The target is a bacterial DUF1232 domain-containing protein.

Target sequence: MEKTLQKFYDLLPESLRSVAARHSQSLDSATADYLRDELKAYRKQAAAESLKNNCIDIELVDRMIETLKRLLSDFNRFNDAEKMVISAATRYFLDSEDAQLDFSDRFGFDDDLAVLNAALLAIGKEDMIVVRA

Starting minibinder sequence: SKVYSKKVAELIVKFLQIIHDFREAAKKAKTPEEVIALLDKYNQKLLDALLEFLGSLKPSEPQDAIDGREVFKIFARHLREFAVMMIEKLLQ

The predicted pose of the binder on its target:
Amino acid sequence: MEKTLQKFYDLLPESLRSVAARHSQSLDSATADYLRDELKAYRKQAAAESLKNNCIDIELVDRMIETLKRLLSDFNRFNDAEKMVISAATRYFLDSEDAQLDFSDRFGFDDDLAVLNAALLAIGKEDMIVVRA
Amino acid sequence: SKVYSKKVAELIVKFLQIIHDFREAAKKAKTPEEVIALLDKYNQKLLDALLEFLGSLKPSEPQDAIDGREVFKIFARHLREFAVMMIEKLLQ
Repeated sequence: MEKTLQKFYDLLPESLRSVAARHSQSLDSATADYLRDELKAYRKQAAAESLKNNCIDIELVDRMIETLKRLLSDFNRFNDAEKMVISAATRYFLDSEDAQLDFSDRFGFDDDLAVLNAALLAIGKEDMIVVRA
Repeated sequence: SKVYSKKVAELIVKFLQIIHDFREAAKKAKTPEEVIALLDKYNQKLLDALLEFLGSLKPSEPQDAIDGREVFKIFARHLREFAVMMIEKLLQ
């Protein structure tokens, strides 16, 4: 297995590894643009839902989205394996089962954080680690 | 925006692994008492990881003092969130 991908999966909770692997897809310019558009739509949906649900940490959502957008905007600076890790973190965050966002659990974004931060470590971007304010 | 050392970033990822494992175990719990027991168990795992990290720090290094304070703040936030969850489960 490619070294960067193996590091990414090793940094994940074991139960998230298969889902992350399914999301570890190639990333080209068109896909990066598509994922950035999907992040914009997700943010709009999360913002609307946060008006109905005090448990949603919209500041955290914004920081994760901005981090993912930065990676996608700079995707040409990454090798193919690193691009697959970025794709996995982005697609996991956007997971279709979360299309209405799971707002019943105030810790619902902790798994998104686990995947994003594992990805950042795996691609050498520990300076971009995201935590709750 | 805050920039974390590699050692701190690795501990943050370890904390998130422990929290995920707690949440998966808690899905199987059938009573508030079982959830409280899981909170105690996983709080101990967080504490053990923190203490191992702190034990690796060199008191003479100024960056290590900064790192220790930042990690403790993150750990304390997790303790607060676990306490909130415990209260919510007691009210079920």

All structures and outcomes here are computed rather than measured, with each effect drawn from a comparison of predicted interfaces.

Problem: Comment on whether L16→R + M85→G in the starting binder favours or disfavours binding.

Solution: It is predicted to disfavour binding strongly. In helix 1, the binder's L16 rests against target L113, A114 and N117; arginine forms a salt bridge with target D110 but leaves N117. In helix 3, glycine gives up M85's contact with target F107, and binder R77 loses target R132 and A133. Glycine may also loosen the helix, but either mutation could be responsible. The starting design remains the incumbent.

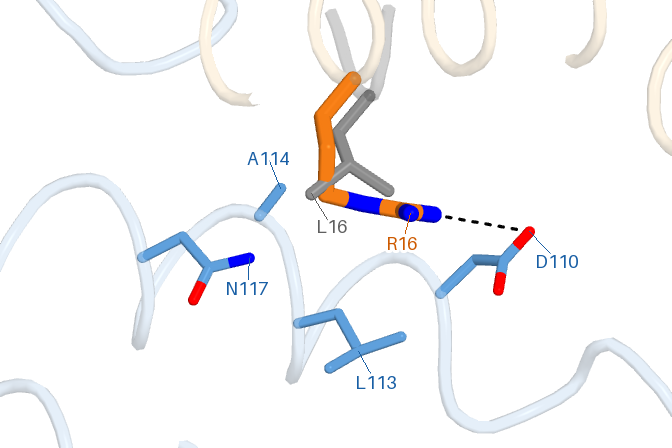
L16→R is shown with the old side chain in gray, the new in orange, and target D110, L113, A114 and N117 in blue. Each close-up shows one of several predicted models, with close polar atoms joined by dashes; the text counts only contacts that most of the models share.

Problem: Is it true, as my colleague thinks, that A9→E + V84→K binds more poorly than the incumbent?

Solution: Yes, predicted binding is far poorer. Binder A9 sits against target I129, while binder V84 has no consistent partner. The variant cannot be placed reliably on the target, so its contacts are unknown. A larger, charged residue may fit badly beside that isoleucine. Neither mutation is kept.

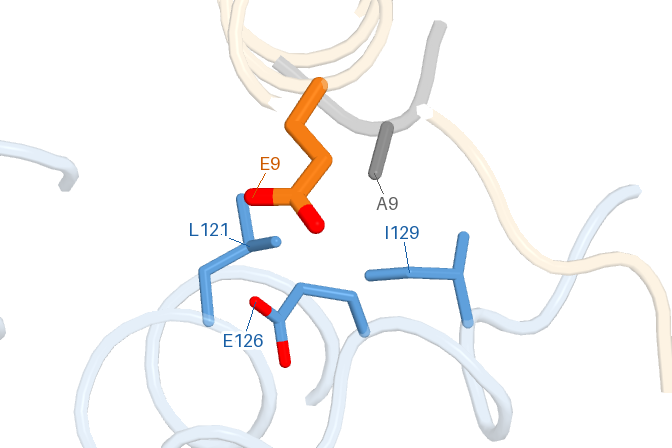
A9→E is shown with target L121, E126 and I129.

Problem: After L16→Y + E24→D, how well does this binder bind?

Solution: Less well than before, the prediction suggests. Tyrosine keeps target L113 and A114 but loses N117, and binder Q17 slips off target P13. Binder position 24 only grazes target S15 with either acid. The bulky ring is thus the likelier cause, and the pair is dropped.

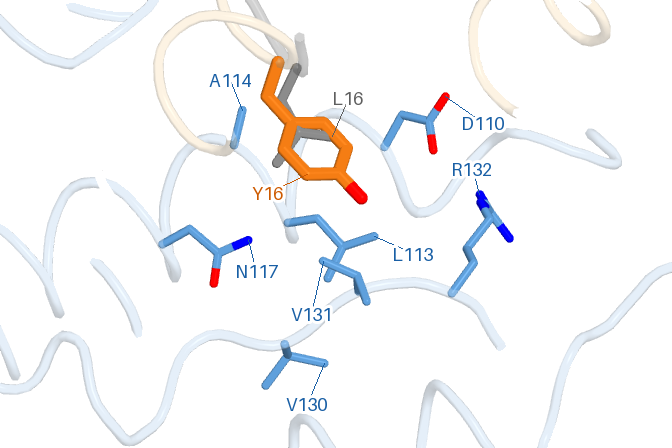
L16→Y is shown among target residues including L113, A114 and N117.

Problem: I'm worried I12→K + V84→A might wreck binding. Should I be?

Solution: Yes, binding is predicted to worsen greatly. Lysine still lies against target I129 and V131, but its charge probably suits this hydrophobic patch poorly. Binder Y4 shifts from that patch to target D127, which binder V3 leaves, while binder F75 reaches target V131. Position 84 still makes no lasting contact. The incumbent stands.

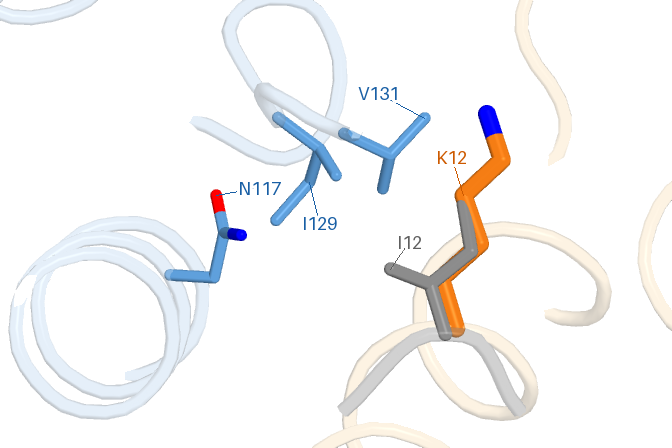
I12→K is shown with target N117, I129 and V131.

Problem: Explain what E10→R + L16→N does to binding.

Solution: It enhances predicted binding. Binder E10 only brushes target L121, whereas arginine settles against it. Asparagine gives up target L113, keeps A114 and forms a hydrogen bond with N117, plausibly because a compact amide pairs well with another amide. Binder F82 also gains contact with target F107. Neither mutation can be credited alone, and both enter the new incumbent.

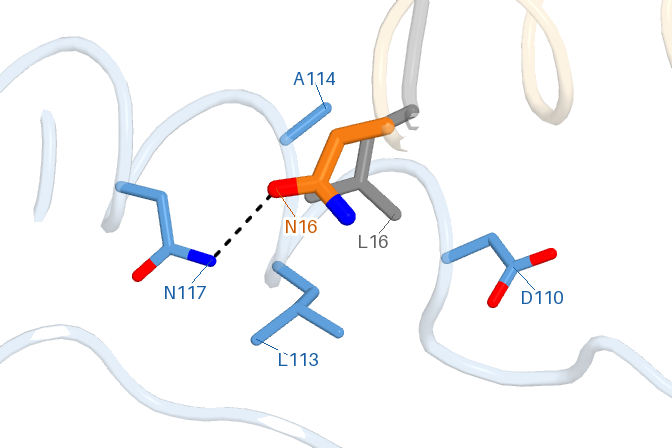
L16→N is shown with target D110, L113, A114 and N117.

Problem: Does A9→K + F82→R favour or disfavour binding to the target?

Solution: It is expected to disfavour binding heavily, and no trustworthy arrangement of the complex emerges. In the incumbent, A9 nestles against target E126 and I129, and F82 meets target F107. Both charges have now fared badly at position 9, which suggests limited room, though losing the aromatic ring at 82 could also matter. The pair is discarded.

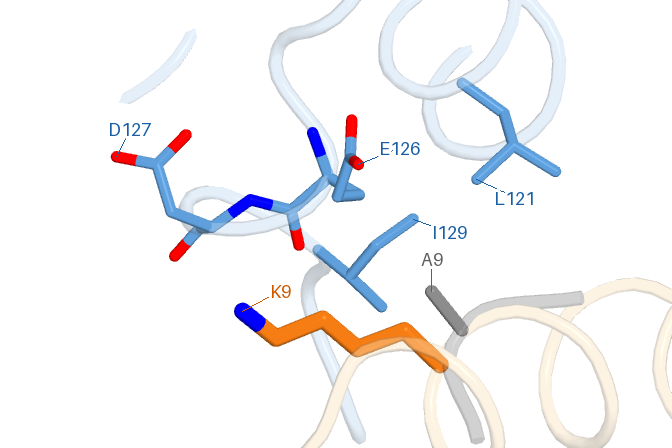
A9→K is shown with target L121, E126, D127 and I129.

Problem: A colleague thinks K6→L + I74→K binds more poorly than the incumbent. Is that so?

Solution: No, it is predicted to bind more strongly. Leucine touches target E126 as lysine did, and binder K74 only skims target V131, R132 and A133, so the local contacts offer little explanation. Farther off, binder H20 regains a hydrogen bond to target D111 and binder R23 gains one to the backbone of target F107, although binder E24 nears the like-charged D111. Both mutations are carried forward.

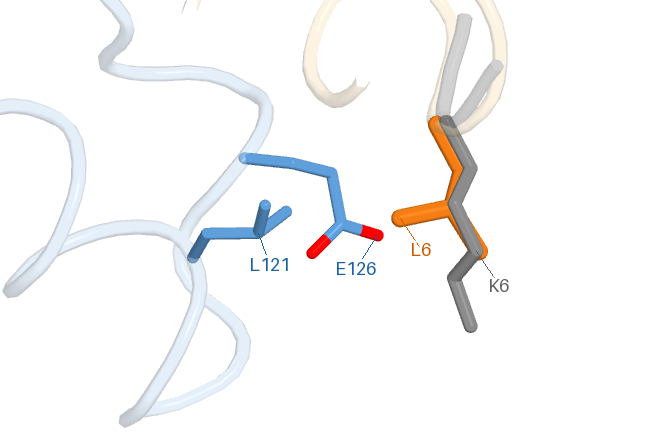
K6→L is shown with target L121 and E126.

Problem: How well does the binder bind after H78→T + M85→S?

Solution: It is expected to bind about as well as before. Binder H78 touches target F107, D110 and R132 and hydrogen-bonds to D110; threonine retains only F107. Serine scarcely reaches F107, whereas M85 lies against both it and target D105. These helix 3 contacts appear dispensable, but with no gain the incumbent stays.

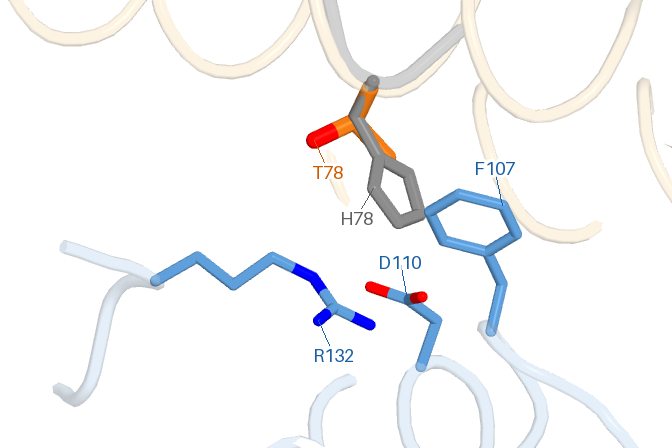
H78→T is shown with target F107, D110 and R132.

Problem: Should I worry that I12→M + R77→E might wreck binding?

Solution: There is some cause, as binding is predicted to worsen. Methionine keeps target I129 and V131, but binder Y4 loses I129, echoing the lysine trial at position 12. Branched isoleucine may support this cluster better than a flexible chain does. Glutamate also loses R77's faint touch on target A133, so the cause is uncertain. Neither mutation is kept.

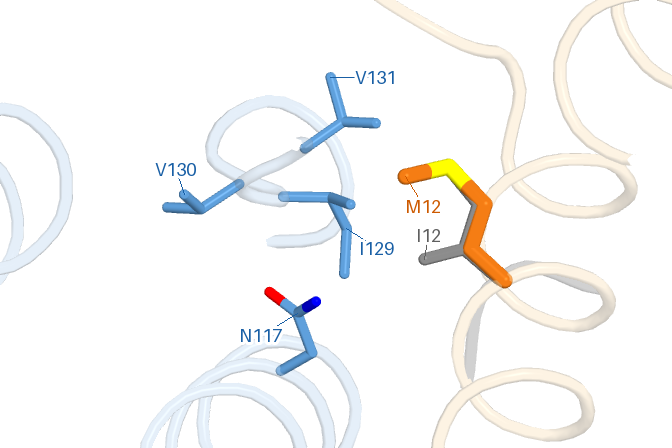
I12→M is shown with target N117, I129, V130 and V131.

Problem: Explain how L6→K + R23→Q affects binding.

Solution: It leaves predicted binding essentially unchanged. The restored lysine still meets target E126. Glutamine trades R23's salt bridge with target D110 for a hydrogen bond and loses target F107. A neutral polar partner for that aspartate seems sufficient. The incumbent is retained.

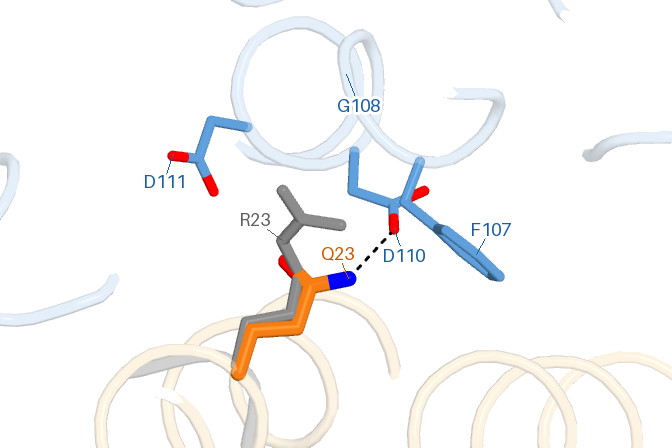
R23→Q is shown with target F107, G108, D110 and D111.

Problem: Comment on whether V3→F + D21→E favours or disfavours binding.

Solution: It is predicted to do neither. In the binder's opening loop, phenylalanine leans on target D127 just as valine does, and the larger ring finds no new partner. Glutamate loses only D21's marginal contact with target P13. Both positions look peripheral, and the incumbent stands.

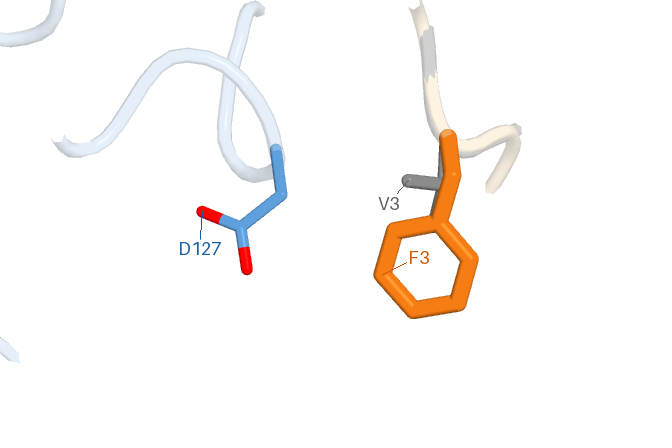
V3→F is shown with target D127.

Problem: My colleague expects I19→A + E81→S to bind more poorly than the incumbent. Do you agree?

Solution: No, modelled binding is comparable. Alanine largely withdraws from target D110, and binder R23 loses its salt bridge there. Serine keeps E81's contact with target F107, while binder K74 settles against target A133. The longer side chains seem unnecessary, but the pair is not adopted.

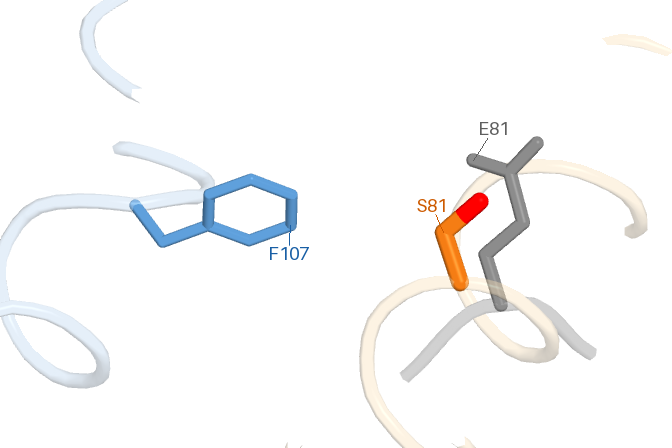
E81→S is shown with target F107.

Problem: After A9→Y + H78→W, how well does this binder bind?

Solution: It is predicted to bind less well. Tyrosine adds target D127 to alanine's partners, E126 and I129, but binder V3 loses D127 and binder Y4 loses target I129 and V131. The ring may crowd out the opening loop, consistent with limited room at position 9. Tryptophan keeps target F107 and R132 but loses the hydrogen bond to D110, a loss tolerated with threonine. The incumbent stays.

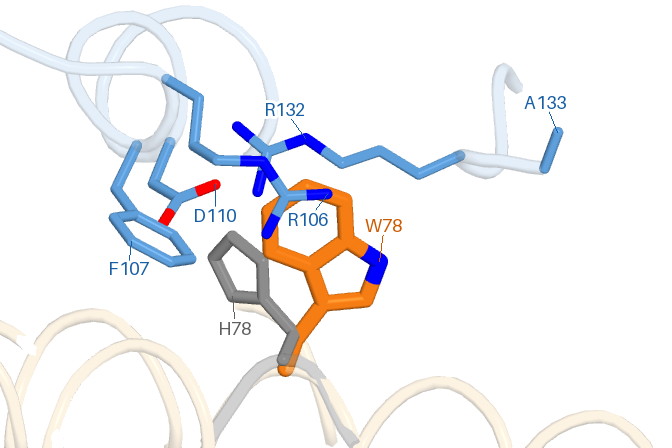
H78→W is shown with target R106, F107, D110, R132 and A133.

Problem: I'm worried H20→R + F82→M might ruin binding. Should I be?

Solution: No, it seems to leave predicted binding alone. Arginine preserves histidine's contacts with the target's P13 and L16 and its hydrogen bond to target S15, and engages target D111 through a salt bridge. Binder R23 meanwhile loses target D110, perhaps offsetting any gain. Methionine offers target F107 a nonpolar surface, as phenylalanine does. Neither mutation is carried forward.

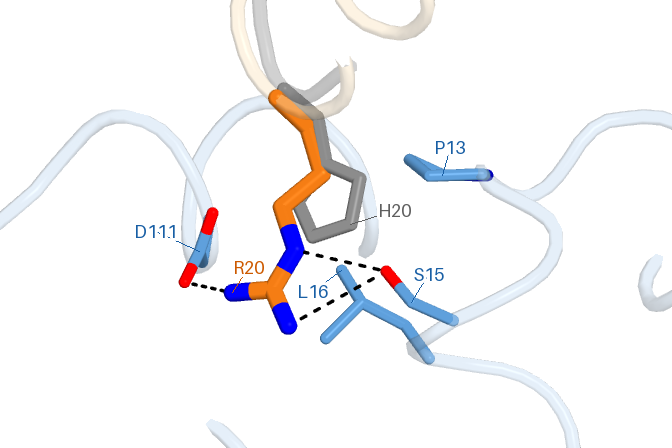
H20→R is shown with target P13, S15, L16 and D111.

Problem: Explain what H78→R + M85→T does to binding.

Solution: Computed binding stays about the same. Arginine replaces histidine's hydrogen bond to target D110 with a salt bridge, but sits near the positive target R132. Binder R23 switches its bridge from target D110 to D111, and neither mutated position holds target F107 any longer. Attraction and repulsion may roughly cancel. The incumbent is unchanged.

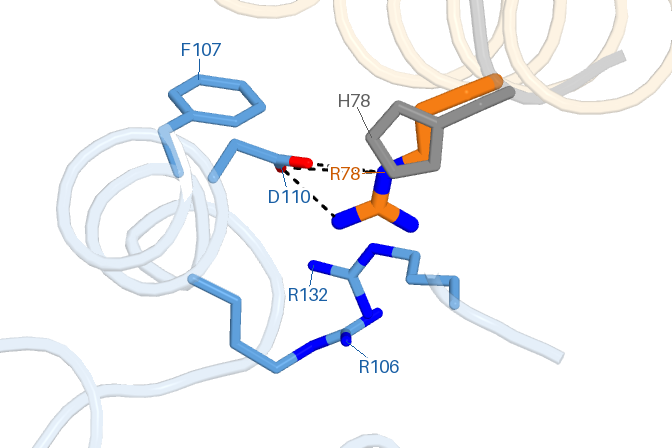
H78→R is shown with target R106, F107, D110 and R132.

Problem: Does R23→K + H78→T favour or disfavour binding?

Solution: Neither, according to the prediction. Lysine keeps only the hydrogen bond to the backbone of target F107, and threonine also touches only F107. Both positions let go of target D110 at no evident cost, suggesting that their bonds to it are optional. The incumbent remains.

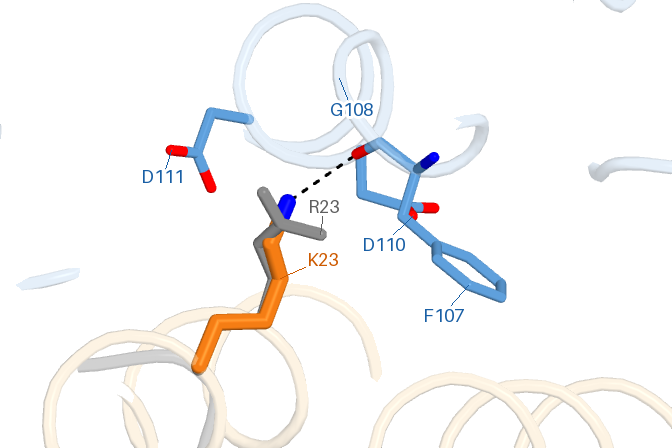
R23→K is shown with target F107, G108, D110 and D111.

Problem: Is it true, as my colleague suspects, that L6→K + Q17→V binds more poorly than the incumbent?

Solution: No, predicted binding is comparable. Valine cannot make glutamine's hydrogen bond to the backbone of target L11, but still rests on target P13. Lysine again keeps target E126 with no apparent penalty. This hints that I74→K mattered more than K6→L in their joint gain, although no trial isolates it. The pair is not adopted.

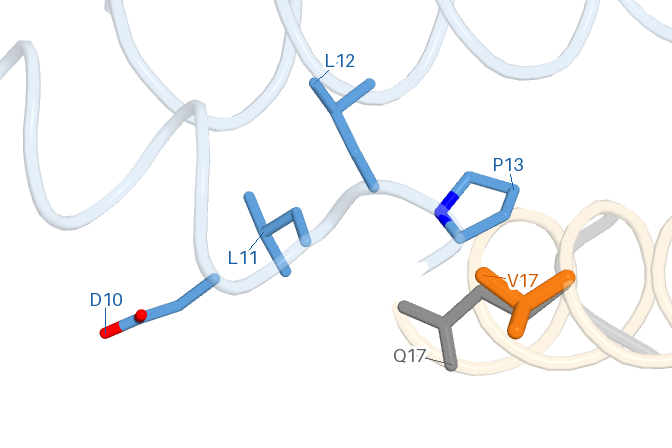
Q17→V is shown with target D10, L11, L12 and P13.

The best design overall carries K6→L + E10→R + L16→N + I74→K. It is predicted to bind far better than the starting design, and its interface is modelled with confidence.

Final sequence: SKVYSLKVARLIVKFNQIIHDFREAAKKAKTPEEVIALLDKYNQKLLDALLEFLGSLKPSEPQDAIDGREVFKKFARHLREFAVMMIEKLLQ

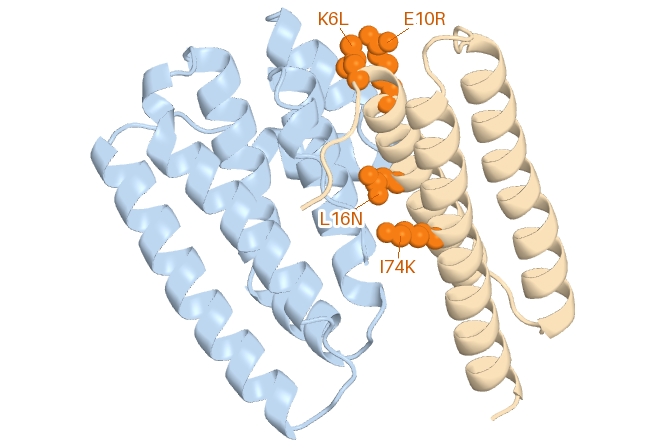
The final complex is shown with the target in pale blue, the binder in pale orange, and side chains that differ from the start as orange spheres.

The predictions favour a binder whose helix 1 carries most of the interface, though paired mutations make each preference an inference. Around target I129 and V131, they favour a small residue at binder position 9 and a branched hydrophobic one at 12, with the binder's Y4 left in place. Further along, they favour binder R10 against target L121 together with a compact amide at 16 that hydrogen-bonds to target N117. Binder V13, never varied, touches both of those residues. Histidine or arginine at 20 suits target S15 and D111.

Helix 3 covers target F107 and accepts phenylalanine or methionine at 82 and smaller polar residues at 78, 81 and 85. Lysine at 74 is favoured in combination with leucine at 6, for reasons the contacts leave unclear. Individual bonds to target D110 appear expendable. The predictions warn against bulk or charge at binder position 9, flexible or charged replacements at 12 and large side chains at 16, and, less certainly, against arginine at 82 or glycine at 85.